Design review of a minibinder against a 2Fe-2S ferredoxin-type protein

The target was a 2Fe-2S ferredoxin-type domain-containing protein from Gammaproteobacteria, possibly represented here by a single domain. Its binding site lay in loops, which offered exposed phenylalanines, several acidic side chains and backbone groups available for hydrogen bonding.

Target sequence: MSSNEKFVRIDVVDVGAIHAPSDKTILSALEAADVHIHYHCREGFCGACRSKLIEGEVEYTTDPLAFIDDDEILPCCCVAKCPLTIKVPL

Starting binder, 65 residues in three helices: PGMSKEEFIAENKEVYERGALEEIARRLGLSEEEVKRRVEEKMEELVDRGDPEAIIIEAEYIRNR

The predicted pose of the binder on its target:
Amino acid sequence: MSSNEKFVRIDVVDVGAIHAPSDKTILSALEAADVHIHYHCREGFCGACRSKLIEGEVEYTTDPLAFIDDDEILPCCCVAKCPLTIKVPL
Amino acid sequence: PGMSKEEFIAENKEVYERGALEEIARRLGLSEEEVKRRVEEKMEELVDRGDPEAIIIEAEYIRNR
């Protein structure tokens, strides 16, 4: 990786760790690492990708219209802002 | 089935309005009216492209939480 690139470590409970580019959605990074995640709409409406955020912070790339509880994220439309620990539903 | 697009959207929009609208508006920093408008527009898009399931998935989540 170049000195201008930023990658963020994401620990996925019961799966392992991946390194995500800071400018790619968490869903995209999970798919690139062959980590299975359910999704449907990919645009923050349906919540099929809804996952738990155990540690860390995300930034949304859109204004998601789905309901998001305090400990939840929508990987399809957010990026990691710092190292994360997440749990994706099976 | 025997429900029009408009009836389907109206029923599911009511679930959002009763169950989630205030919280979504607070999270986004938008008025409730603007969120209602965006939700309706997105629902119309989803139905038109053949994906009403996205609406059903989220409406059931809201109804059951």

All structures and binding effects described here were predicted by computer, and none was measured.

In the starting design, the binder's first helix lay against target Phe67 through Ala20, Glu23 and Ile24. The second helix covered target Phe45 and Leu65 and formed salt bridges to target Glu43 and Asp63. The third helix and the loop before it reached target His40, Cys46 and Arg50. In each round, a script made one or more replacements in the current lead, the best design up to that point.

Round 1 tried Glu58Ile, after which the binder was predicted to bind more weakly. Glu58, on the third helix, had rested against target Cys46 and Ala66, with a salt bridge to target Arg50 and a hydrogen bond to the backbone of target Phe67. The variant could not be placed reliably, so its contacts were unknown. Isoleucine has no polar group on its side chain, and this position probably needed one. The starting design remained the current lead.

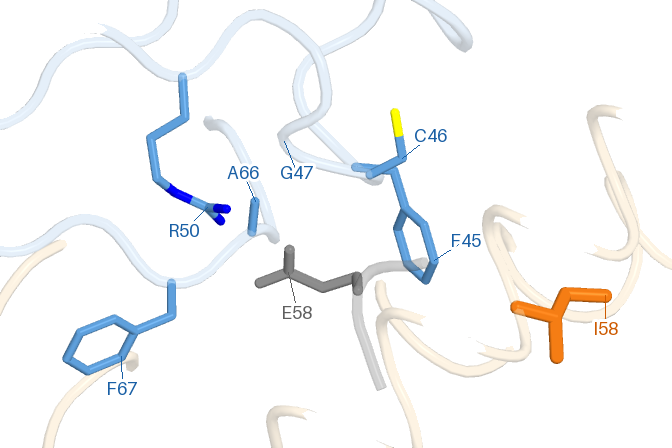
Glu58Ile overlaid on the earlier pose near target Phe45, Cys46, Arg50 and Phe67, with the old side chain gray, the new one orange and target residues blue. These views use one predicted model apiece and draw its polar contacts as dashes; the text goes by what most predictions agree on, which may be fewer bonds.

Round 2 combined Arg38Glu + Glu58Leu + Ile62Ser, which, per the model, probably lowered affinity sharply. No dependable binding arrangement emerged. Arg38 had paired with target Asp63, so a glutamate there could turn attraction into repulsion. Leucine again removed the polar group at position 58, while Ile62 had only grazed target Phe67. The blame could not be divided among the three, and all were discarded.

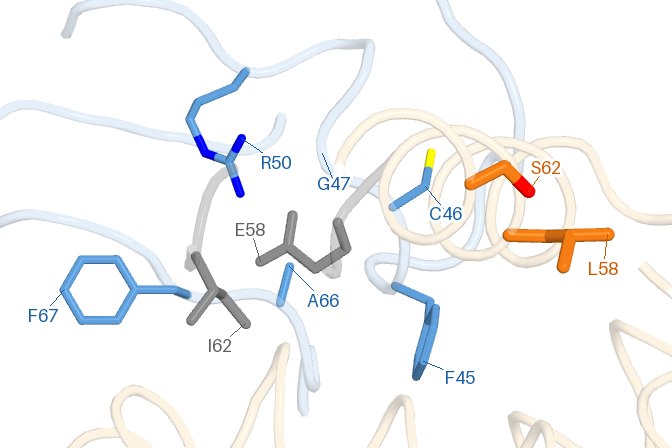
Glu58Leu + Ile62Ser overlaid on the earlier pose, with target Phe45, Cys46, Arg50 and Phe67.

Round 3 tested Ala54His, and the computed expectation was that it weakened binding. Ala54, on the third helix, had been in marginal contact with target His40, Cys41, Phe45 and Cys46. Histidine pressed against His40 and the two cysteines and hydrogen bonded to His40, but binder Asp51 lost its own hydrogen bond and packing with His40. The larger side chain seemed to displace a useful neighbor, and alanine stayed.

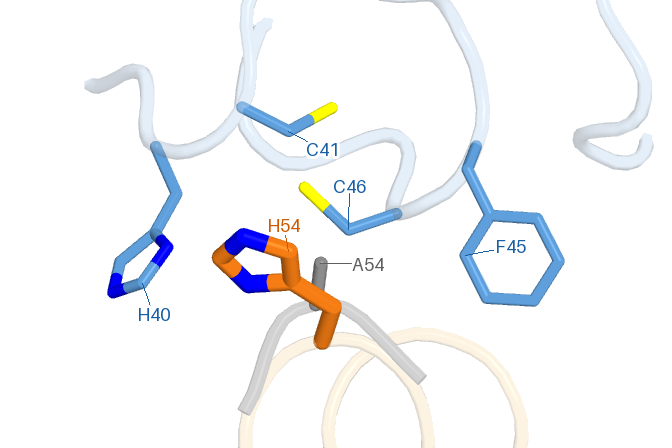
Ala54His beside target His40, Cys41, Phe45 and Cys46.

Following Pro1Ser in round 4, the binder was predicted to bind much more strongly. Neither residue at the N-terminus held a lasting contact with the target, so the contacts did not explain the gain. An indirect effect on the modelled fold or its placement was possible. The Ser1 design became the current lead.

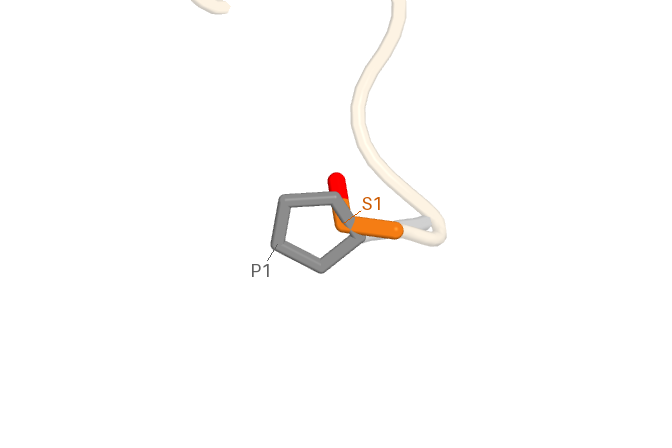
Pro1Ser, with no target residue near enough to be drawn.

Round 5 introduced Ala54Tyr, which the model suggested lowered affinity. Tyrosine lay against target His40, Cys41 and Cys46 and hydrogen bonded to the His40 backbone. Binder Asp51 again lost its hold on His40, and binder Ile24 parted from target Ala66. As with histidine, the ring apparently cost more than its new contacts returned, and it was not kept.

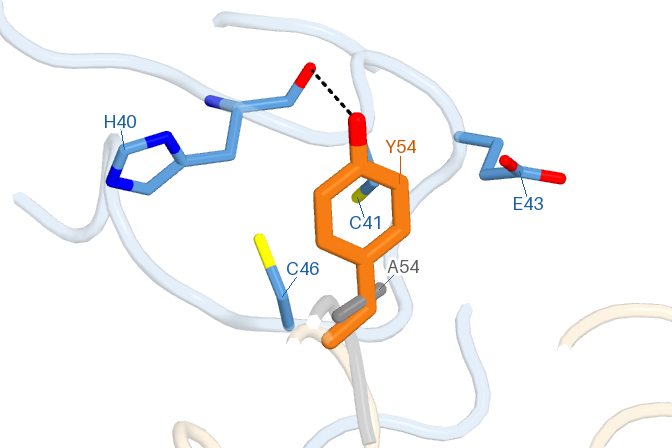
Ala54Tyr beside target His40, Cys41, Glu43 and Cys46.

In round 6, Ala54Leu was expected from the calculation to weaken binding greatly. Leucine also reached target His40, Cys41 and Cys46, but the hydrogen bond from binder Asp51 to His40 disappeared. Binder Ile24 and Val39 lost touch with target Ala66 and Leu65, respectively. Bulk here probably disturbed the wider fit, and leucine may have fared worse than the rings because it offered no compensating hydrogen bond. The current lead kept Ala54.

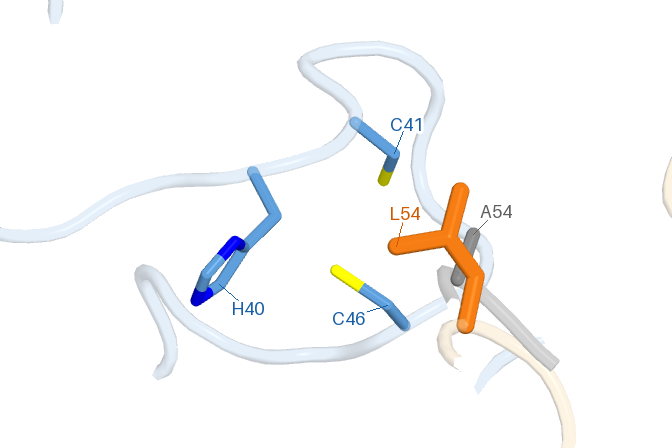
Ala54Leu beside target His40, Cys41 and Cys46.

After Arg49His in round 7, the modelled binder held the target more weakly. Arg49, on the second helix, had formed a salt bridge with target Glu43. Histidine, shorter and mostly uncharged, found no stable partner, which suggested that reach and positive charge mattered here. Elsewhere, binder Tyr61 gained contact with target Phe67 and binder Ile24 lost contact with target Ala66. Arginine was retained.

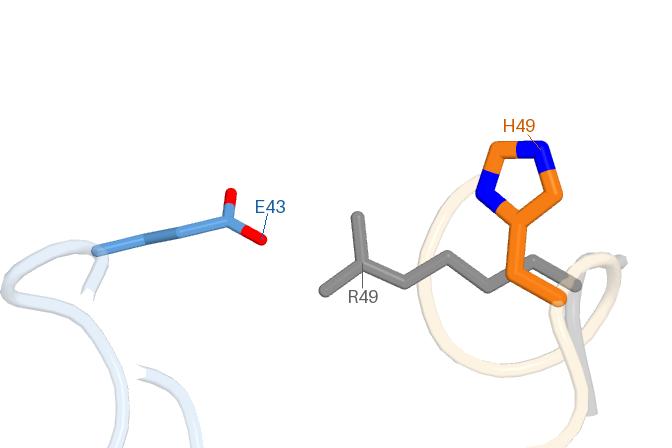
Arg49His with target Glu43.

Round 8 tried Arg27Pro, which, according to the model, probably reduced affinity by a wide margin. In the current lead, Arg27 reached from the first helix to hydrogen bond with the backbone of target Pro64 and Ala66 and to lie along target Ile68. Proline did none of this, and binder Ala20 and Val39 also came away from target Phe67 and Leu65. Its tendency to distort helices could account for those wider losses. The replacement was dropped.

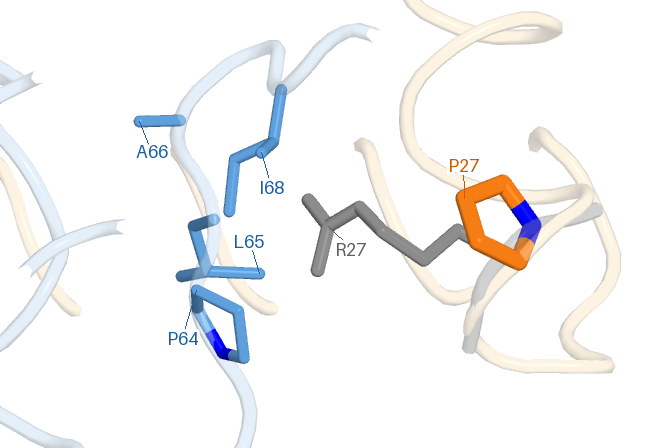
Arg27Pro with target Pro64, Leu65, Ala66 and Ile68.

For Ala59Thr in round 9, the prediction was that it strengthened binding. Position 59, on the third helix, had no persistent target contact before or after, but its neighbors Ile57 and Glu58 gained packing with target Ala48 and Phe45, respectively. Binder Tyr16 traded its contact with target Phe45 for a hydrogen bond to the backbone of target Leu65. Threonine may have adjusted how the helices sat together. This design, carrying Ser1 and Thr59, became the current lead.

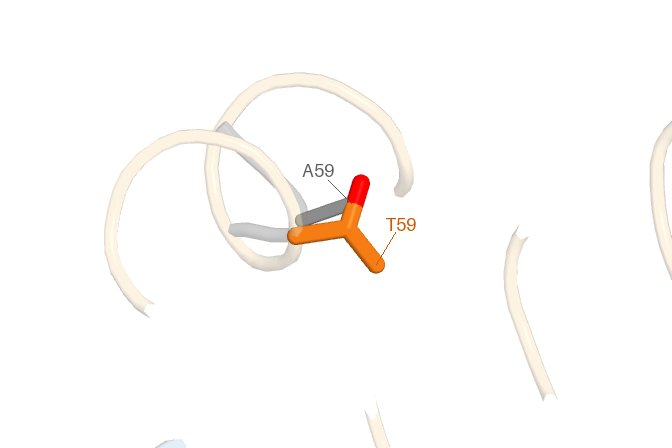
Ala59Thr, with no target residue near enough to be drawn.

With Glu53Leu in round 10, the binder was predicted to bind far more weakly. Glu53, early in the third helix, had leaned on target His40, and the leucine variant had no trustworthy placement. Glutamate may have suited the polar surroundings of the histidine or stabilized the start of its own helix, but the contact alone did not explain so large a loss. Glu53 stayed.

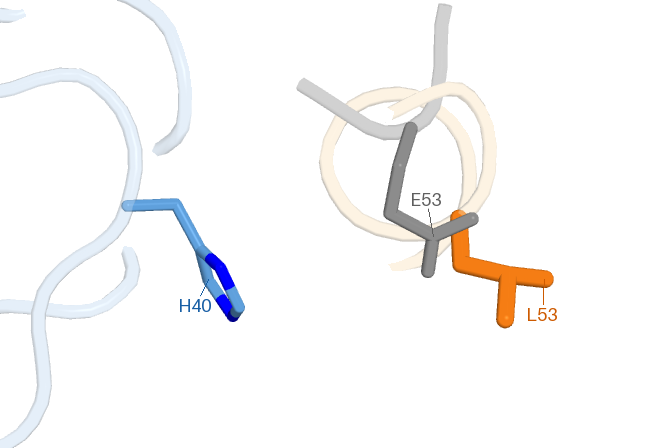
Glu53Leu with target His40.

Round 11 tested Arg65Ile, and the model pointed to a steep fall in affinity. The C-terminal Arg65 had lain against target Phe67, whereas the variant's position on the target was uncertain. Arginine's long chain and flat charged tip suit an aromatic ring, and a short, branched isoleucine may have been unable to reproduce that fit. The current lead was unchanged.

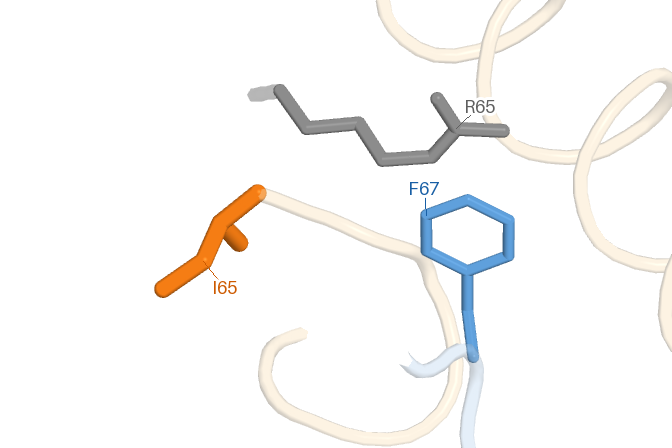
Arg65Ile with target Phe67.

In round 12, Arg27Ala was computed to weaken binding. Alanine gave up the hydrogen bonds to the backbone of target Pro64 and Ala66, along with the contact with target Ile68. Because alanine is comfortable in a helix, this suggested that the arginine side chain itself was valuable, and that the larger loss with proline included a structural cost. Arg27 was kept.

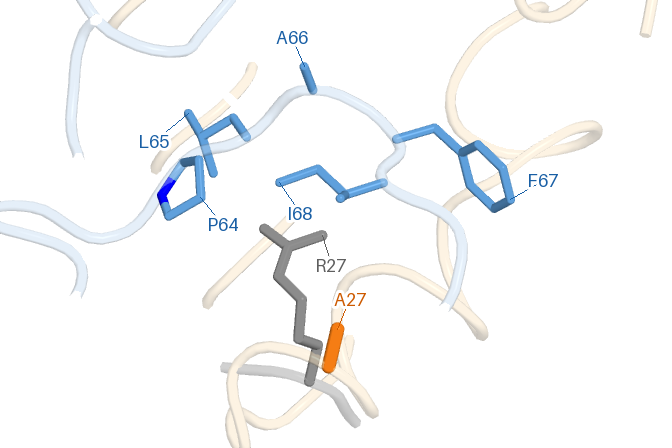
Arg27Ala with target Pro64, Leu65, Ala66, Phe67 and Ile68.

Following Glu23Leu + Arg27Leu + Glu58His in round 13, predicted binding was much weaker. Glu23 had flanked target Phe67, while Arg27 and Glu58 had hydrogen bonded to the backbone of the same loop. The model could not settle on a convincing complex. Removing Arg27 probably contributed, given the previous round, and histidine may have fitted poorly at position 58, but the effects were not separable. None of the three was carried forward.

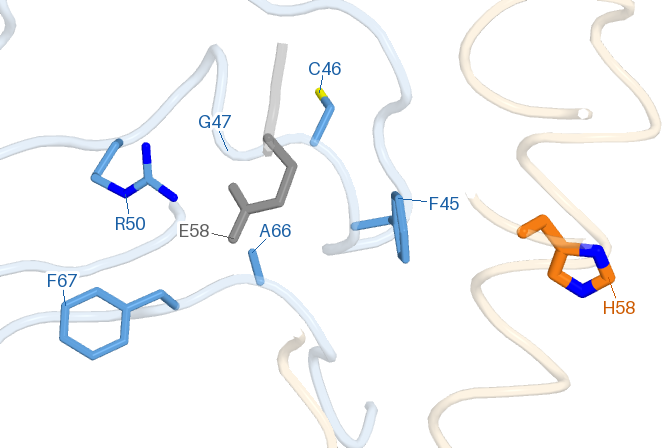
Glu58His overlaid on the earlier pose, with target Phe45, Cys46, Arg50 and Phe67.

Round 14 combined Tyr16Phe + Ala20Tyr + Ala54Thr, which, per the model, probably lowered affinity. Phe16 contacted target Phe45 and Leu65 but lacked the hydroxyl for bonding to the Leu65 backbone. Tyr20 met target Phe67, as alanine had. Thr54 hydrogen bonded to target His40 and sat against target Cys41, Phe45 and Cys46. Binder Val39 gained contact with target Phe45, and binder Arg65 a salt bridge to target Asp69. However, binder Asp51 and Ile57 lost packing with target His40 and Ala48, and binder Tyr61 lost its hydrogen bond to target Glu72. The disturbance at Asp51 echoed earlier enlargements of position 54, though no single replacement could be blamed. The set was discarded.

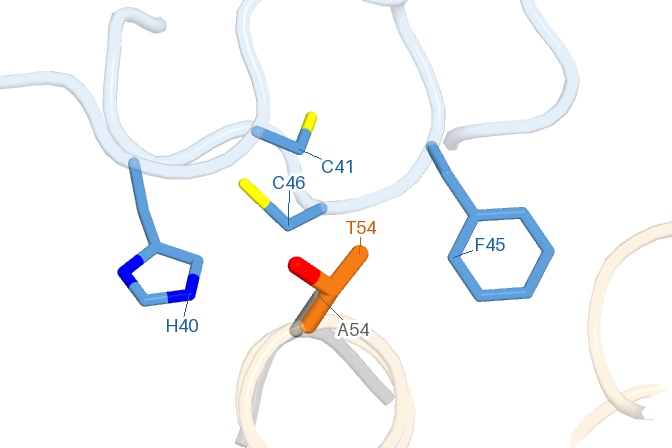
Ala54Thr beside target His40, Cys41, Phe45 and Cys46.

Round 15 combined Glu14Asp + Ile24Thr + Glu58Asn, and the computed expectation was that together they strengthened binding. Position 14 stayed out of the interface. Ile24 had been seated against target Leu65, Ala66 and Phe67, whereas Thr24 only skimmed that loop. Asn58 gave up glutamate's links to target Arg50, Ala66 and Phe67 but stayed against target Phe45 and Cys46, now hydrogen bonding to the Phe45 backbone and, through its own backbone, to that of Cys46. Binder Leu28 gained contact with target Pro64, binder Ile55 left target Phe45, and binder Glu23 came near the similarly charged target Asp70. The short amide's fit to the target backbone was a plausible source of the gain, although it was not tested alone. All three replacements entered the current lead.

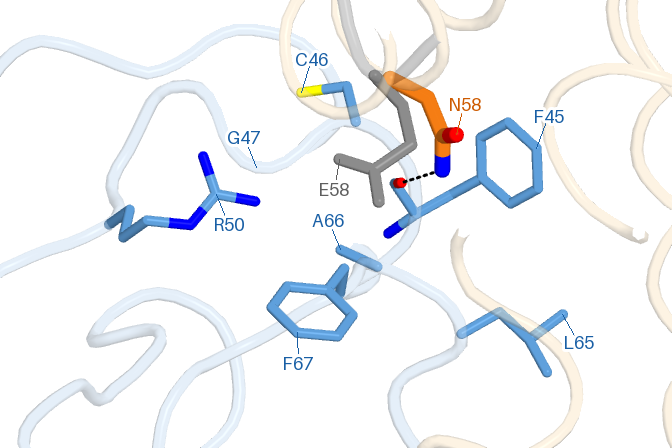
Glu58Asn with target Phe45, Cys46, Arg50, Ala66 and Phe67.

After Leu28Pro + Asp51Glu + Asn58Ile in round 16, the binder was predicted to bind far more weakly. Its placement was too uncertain to assign contacts. Leu28 had touched target Asp63 and Pro64, and proline could have disrupted the first helix. Glutamate lengthened the side chain that had bonded to target His40, and isoleucine removed the amide beside target Phe45 and Cys46. Any of these could have contributed, and none was kept.

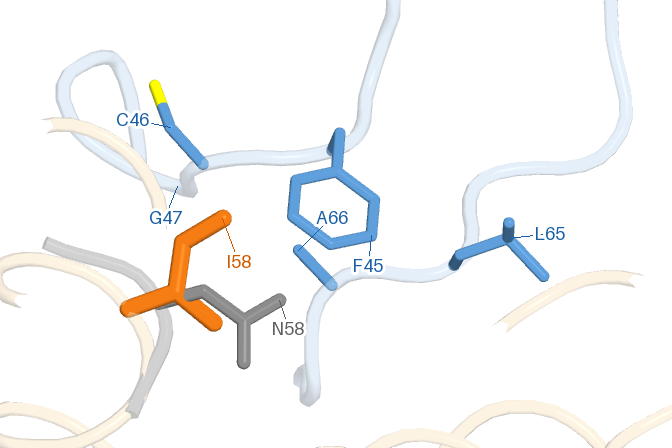
Asn58Ile overlaid on the earlier pose, with target Phe45, Cys46, Gly47, Leu65 and Ala66.

The best design overall came from round 15. It carried Pro1Ser + Glu14Asp + Ile24Thr + Glu58Asn + Ala59Thr, had a confidently modelled interface, and was predicted to bind much more strongly than the starting design.

Final sequence: SGMSKEEFIAENKDVYERGALEETARRLGLSEEEVKRRVEEKMEELVDRGDPEAIIINTEYIRNR

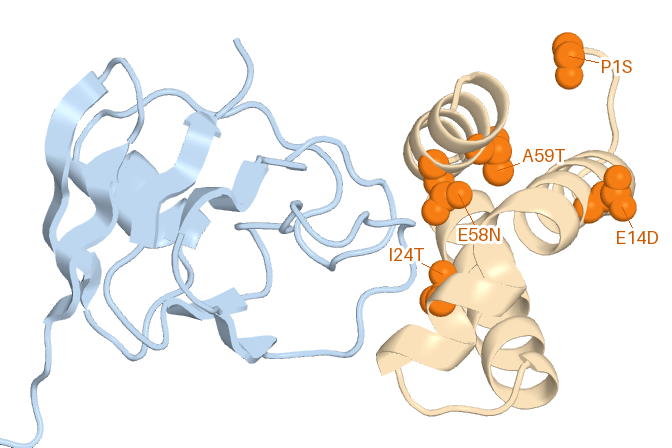
The whole final complex, with the target pale blue, the binder pale orange and the side chains that differ from the start as orange spheres.

Taken together, the predictions favored a binder that covered the target's exposed hydrophobic residues and hydrogen bonded to its loop backbones. Binder Lys42, Met43 and Leu46 supplied long or nonpolar side chains around target Phe45, binder Val39 met target Leu65, and binder Ala20, Glu23 and Arg65 surrounded target Phe67. Binder Tyr16 and Arg27 provided backbone hydrogen bonds, while positive charges at binder positions 38, 42 and 49 matched target Asp63 and Glu43. Near target His40, the preferred binder residues were the acidic Asp51 and Glu53 and a small Ala54, with Ile57 alongside. Position 58 did best with asparagine in the combination tested, and a salt bridge to target Arg50 appeared dispensable. Ser1 and Thr59 were favored despite lying outside the interface. The predictions disfavored bulk at position 54, aliphatic replacements at 53, 58 or 65, proline in the first helix, and loss of the arginines at 27 and 49.